The target is a DUF1311 domain-containing protein from Pontixanthobacter luteolus.

Target sequence: MLISSILLSLSTPEHPDTLNCAEIVDDDLATMCARDRLTESSAALKSEYVKMLELMNRIDEDGQPVGFVSDITATEEFGRAHGNWLNYRDFHCYFEGRLSKGALRIPSTILLCRARMNWEKTDQFRDYQIMARDHK

Starting minibinder: SAKAAYIAVSGLVESDEEKKAFLQVIREVIREDLPGEKVDEDDSDEALGKAAEILLKNGATYEDLGEAYEIAKKRLEEANQ

All structures and binding outcomes here are computed predictions, not laboratory measurements.

What happens when the first trial swaps the binder's glutamate 32 to threonine?

Prediction: Affinity is essentially unchanged, and the starting design remains the running best. In helix 2, Glu32 only grazes the target's Ser4. Threonine makes no lasting contact, and the binder shifts position.

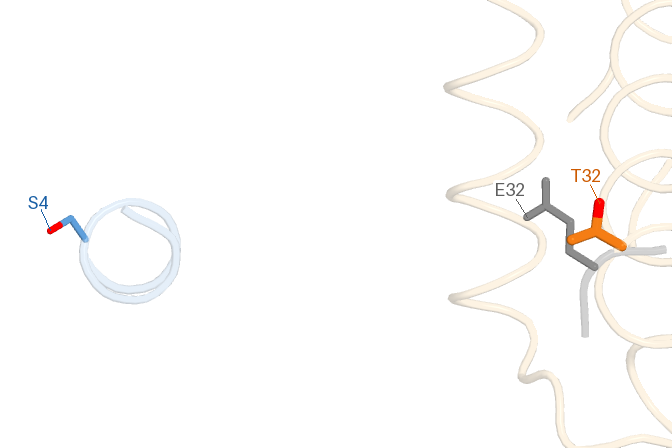
Glutamate 32 to threonine near target Ser4, with the old side chain gray, the new one orange and target residues blue. Here and below, any dashes link polar atoms that lie close in one sampled model; a bond that most other predictions lack is treated as absent in the text.

What about glutamate 67 to leucine, in helix 4?

Prediction: The model sees no real difference, so the swap is dropped. Glu67 rests against target Leu7 and Leu10, while leucine finds no steady partner, suggesting those contacts are dispensable.

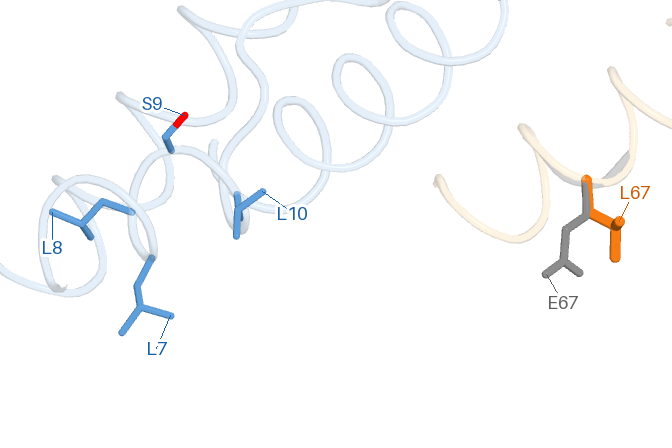
Glutamate 67 to leucine, with target Leu7 through Leu10.

How does valine 29 to phenylalanine fare, in helix 2?

Prediction: Affinity is expected to improve, making this the running best. Val29 brushes target Leu2, Ile3 and Ser4, and phenylalanine has no steady target contact. The benefit may be indirect: the binder shifts, newly packing its Leu12 on target Val50 and its Glu63 on target Glu54.

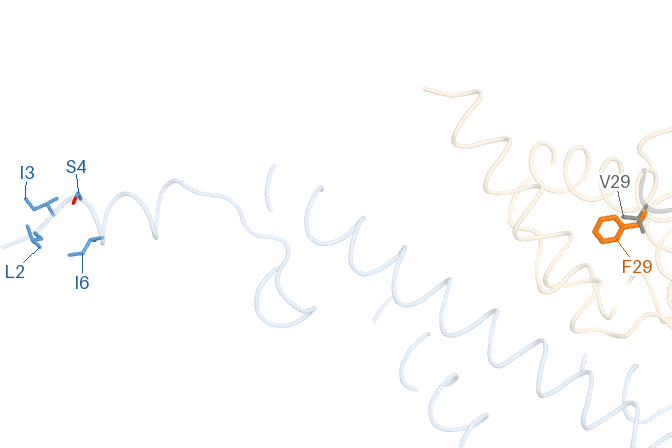
Valine 29 to phenylalanine, with target Leu2, Ile3, Ser4 and Ile6.

What does glutamate 14 to valine do in the loop after helix 1?

Prediction: This is a far poorer predicted binder, and it is discarded. Glu14 hydrogen-bonds to target Ser42 and lies against target Lys46, forming a salt bridge. Valine can supply neither polar interaction, which may be why the model cannot place the variant reliably.

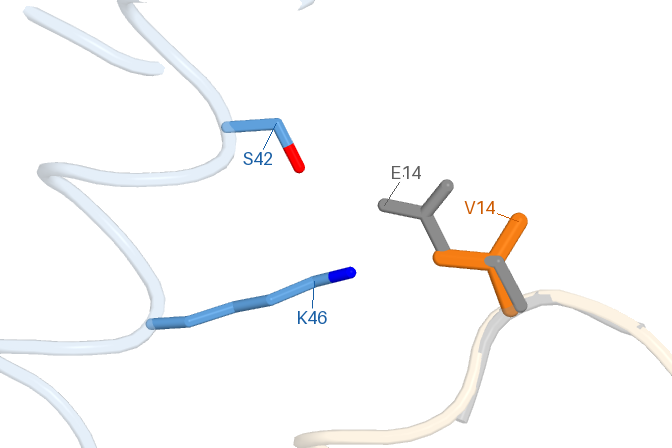
Glutamate 14 to valine, overlaid on the earlier pose, with target Ser42 and Lys46.

And alanine 8 to tryptophan, in helix 1?

Prediction: A large predicted loss rules it out. Ala8 sits against target Leu53, with a backbone hydrogen bond to target Tyr49. Tryptophan yields no dependable complex, probably because so close an approach leaves no room for its rings.

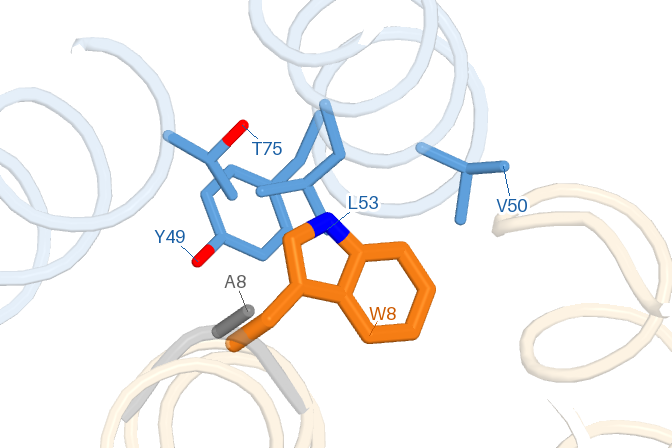
Alanine 8 to tryptophan, overlaid on the earlier pose, with target Tyr49, Val50, Leu53 and Thr75.

Suppose alanine 8 goes to lysine instead?

Prediction: The design is much less likely to bind, by the model, so alanine stays. The snug fit at target Tyr49 and Leu53 again gives way to an uncertain placement. Both a flexible, charged chain and a rigid aromatic fare badly, pointing to size as the limit.

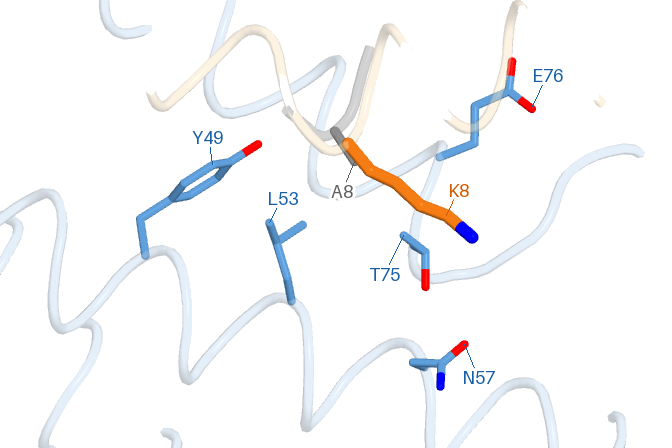
Alanine 8 to lysine, overlaid on the earlier pose, with target Tyr49, Leu53 and Glu76.

What comes of glycine 11 to proline, in helix 1?

Prediction: A predicted gain gives a new running best. Gly11 is only fleetingly near target Tyr49, His82 and Leu86, whereas proline packs against Tyr49. Its nonpolar ring plausibly suits the aromatic surface and may also stiffen the backbone.

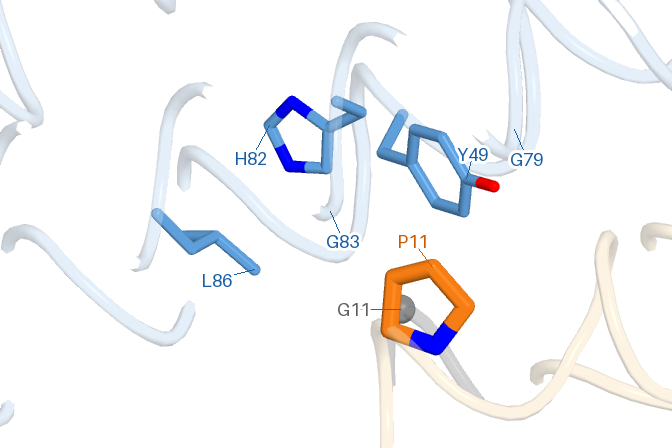
Glycine 11 to proline, with target Tyr49, His82, Gly83 and Leu86.

How does the model judge glutamate 18 to tyrosine, in helix 2?

Prediction: The swap is expected to reduce affinity sharply and is rejected. Glu18 only skims target Lys46, and tyrosine holds no steady contact. However, binder Leu12 and Tyr69 lose their hydrogen bonds to Lys46, and binder Glu14 loses its bond to target Ser42. The acid may help organize this polar cluster.

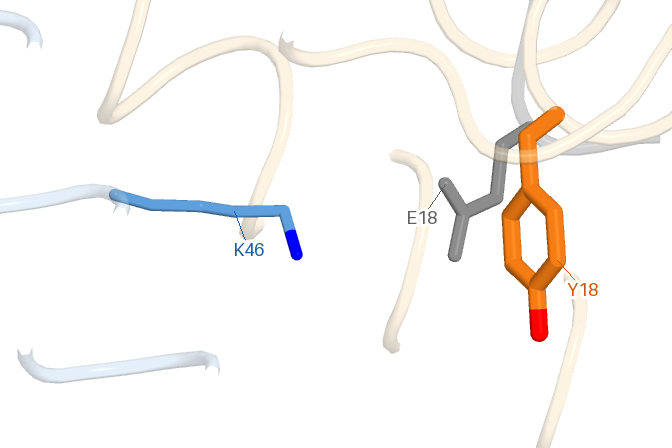
Glutamate 18 to tyrosine, with target Lys46.

What about threonine 61 to tyrosine, in the loop before helix 4?

Prediction: The result is a poorer predicted binder, so threonine stays. Tyrosine turns a glancing contact with target Glu54 into packing, and binder Lys73 is no longer close to the like-charged target Lys46. Both look helpful, so the contacts do not explain the loss.

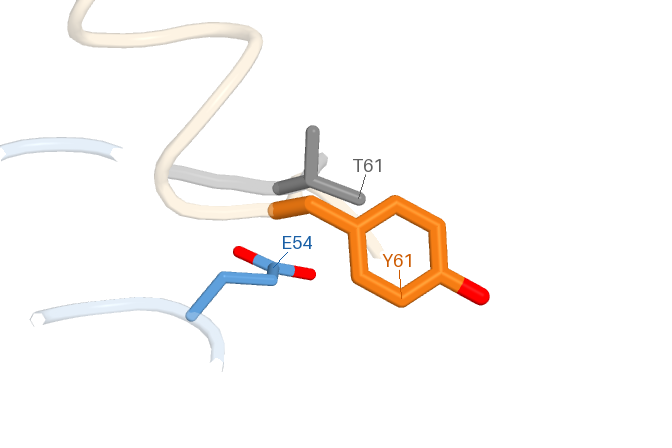
Threonine 61 to tyrosine, with target Glu54.

What follows from alanine 4 to leucine, in helix 1?

Prediction: Expected affinity holds level, and the running best stands. Alanine hardly reaches target Glu76, while leucine lies against both Thr75 and Glu76. These polar neighbors seem to offer little reward for hydrophobic bulk.

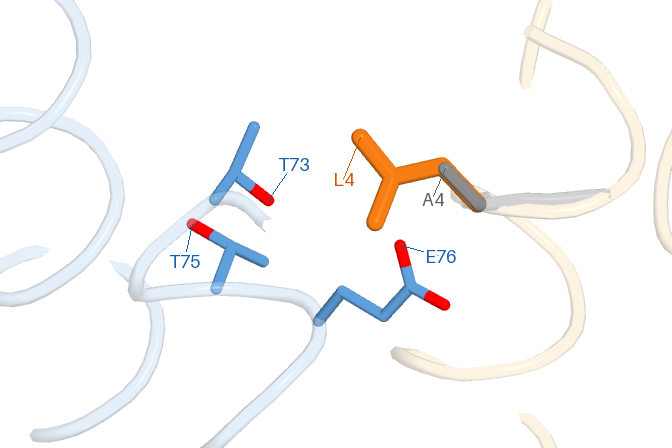
Alanine 4 to leucine, with target Thr73, Thr75 and Glu76.

And isoleucine 7 to glutamate, a turn further along?

Prediction: Binding is about as likely as before, by the model, so isoleucine remains. Packing moves from target Gly79 and Arg80 to Glu76 and Arg80, with no salt bridge. Binder Pro11 gains contact with target Gly83, but binder Glu14 stops packing on target Lys46 and binder Tyr69 loses its hydrogen bond there. These changes may offset each other.

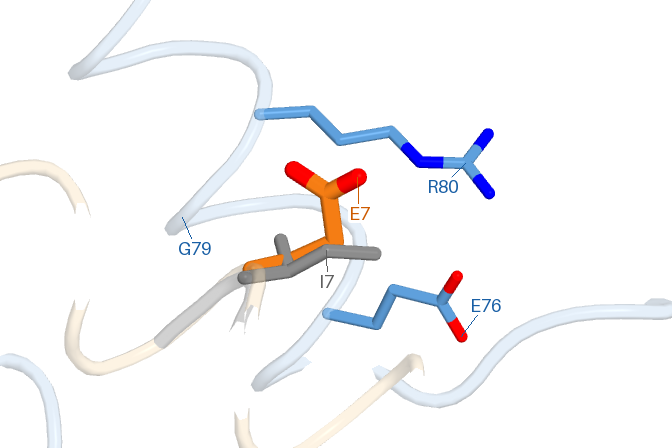
Isoleucine 7 to glutamate, with target Glu76, Gly79 and Arg80.

What if glutamate 14 is swapped to lysine?

Prediction: Predicted affinity falls steeply, and the swap is set aside. No reliable arrangement replaces Glu14's links to target Ser42 and Lys46. Reversing the charge probably turns attraction to Lys46 into repulsion.

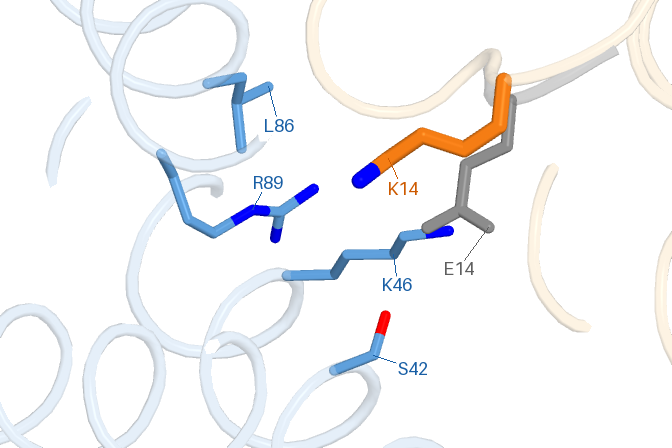
Glutamate 14 to lysine, overlaid on the earlier pose, with target Ser42, Lys46, Leu86 and Arg89.

How does leucine 12 to arginine turn out, in helix 1?

Prediction: It brings a heavy predicted loss and is not kept. Leu12 nestles against target Lys46, Tyr49 and Val50, its backbone hydrogen-bonded to Lys46. With arginine the model settles on no clear complex. A positive charge likely suits neither this nonpolar patch nor the neighboring lysine.

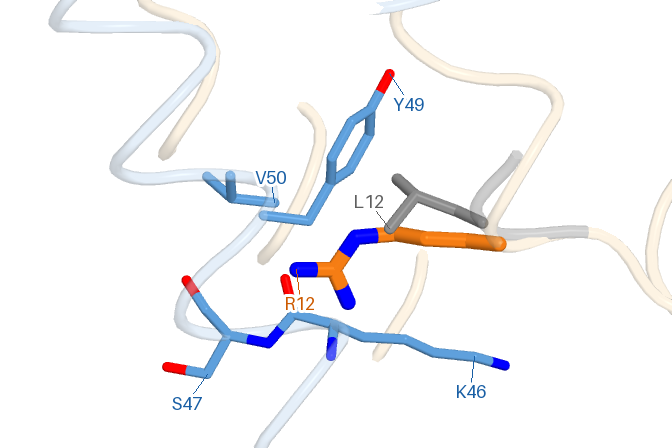
Leucine 12 to arginine, overlaid on the earlier pose, with target Lys46, Ser47, Tyr49 and Val50.

What is the effect of tyrosine 69 to phenylalanine, in helix 4?

Prediction: Affinity is expected to drop, so tyrosine is retained. Both rings pack against target Lys46, but only tyrosine hydrogen-bonds to it. The hydroxyl appears useful, although trial 11 loses that bond without a net cost.

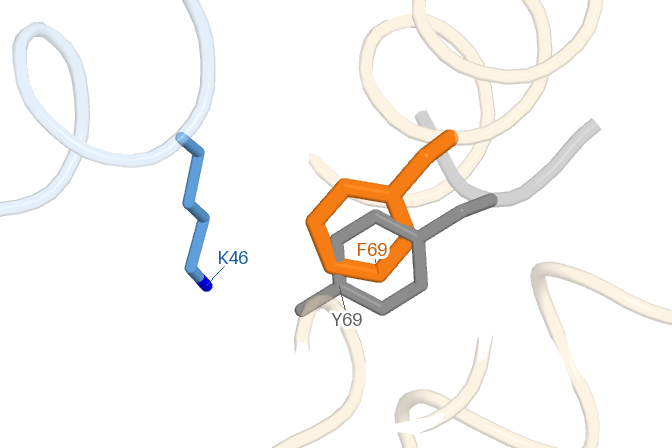
Tyrosine 69 to phenylalanine, with target Lys46.

What about isoleucine 7 to tryptophan?

Prediction: There is no clear predicted gain or loss, and the running best is unchanged. Like glutamate, tryptophan trades target Gly79 for Glu76 and keeps Arg80. Binder Pro11 again reaches target Gly83, while binder Glu14 stops packing on target Lys46. Position 7 seems tolerant of very different side chains.

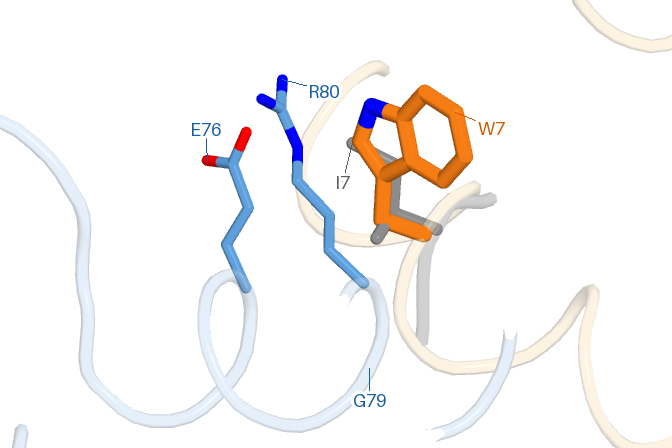
Isoleucine 7 to tryptophan, with target Glu76, Gly79 and Arg80.

Where does glutamate 14 to serine lead?

Prediction: The design is less likely to bind, by the model, and glutamate stays. Serine hydrogen-bonds to target Lys46 but gives up the salt bridge, the packing and the bond to target Ser42. Binder Glu18 now pairs with Lys46, and this partial compensation may explain why serine costs less than valine or lysine.

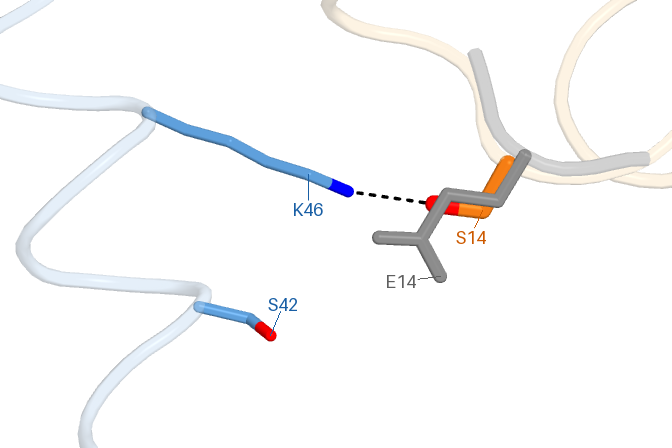
Glutamate 14 to serine, with target Ser42 and Lys46.

How does tyrosine 62 to isoleucine fare, in helix 4?

Prediction: A much poorer predicted binder results, and it is discarded. Tyr62 spreads over target Leu53, Glu54, Asn57 and Thr75, with a backbone hydrogen bond to Glu54. The isoleucine variant cannot be placed with confidence, perhaps because a short, branched chain cannot cover that surface.

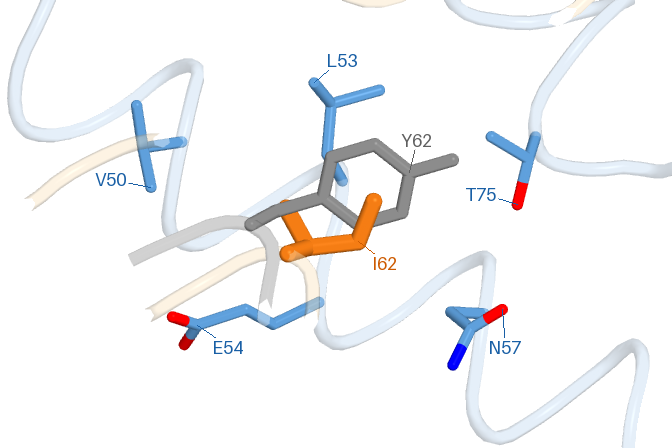
Tyrosine 62 to isoleucine, with target Val50, Leu53, Glu54, Asn57 and Thr75.

What happens with glycine 66 to leucine, also in helix 4?

Prediction: The swap is expected to enhance affinity and joins the running best. Glycine scarcely meets target Val50, while leucine packs on both Val50 and Lys46, apparently filling a gap. That seems to outweigh the loss of binder Glu14's packing and binder Tyr69's hydrogen bond at Lys46, and of binder Tyr62's contact with target Asn57.

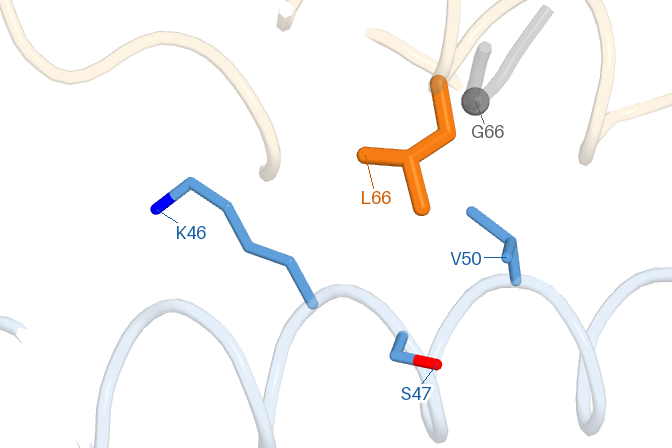
Glycine 66 to leucine, with target Lys46, Ser47 and Val50.

The best design overall carries valine 29 to phenylalanine, glycine 11 to proline and glycine 66 to leucine. It is a far better predicted binder than the start, with a confidently modelled interface.

Final sequence: SAKAAYIAVSPLVESDEEKKAFLQVIREFIREDLPGEKVDEDDSDEALGKAAEILLKNGATYEDLLEAYEIAKKRLEEANQ

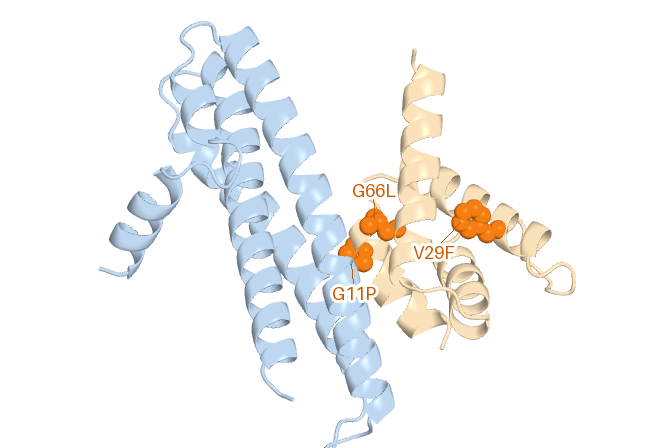
The final complex, with the target pale blue, the binder pale orange and the changed side chains as orange spheres.

What does this target want from a binder?

The predictions favor covering the helical face formed by target Lys46, Tyr49, Val50, Leu53 and Glu54. On the binder, that means a small residue at 8, proline at 11, leucines at 12 and 66, and a broad aromatic such as tyrosine at 62. Around target Lys46, they favor glutamates at binder positions 14 and 18 and tyrosine at 69. Phenylalanine at 29 appears to help indirectly, while binder positions 4, 7, 32 and 67 tolerate the swaps tried.

The model argues against bulk at binder position 8, positive charge at 12 or 14, and removing the acids near target Lys46. Extra contact alone is not enough, as tyrosine at 61 shows. It seems to pay where a nonpolar side chain replaces a glycine facing target Tyr49 or Val50.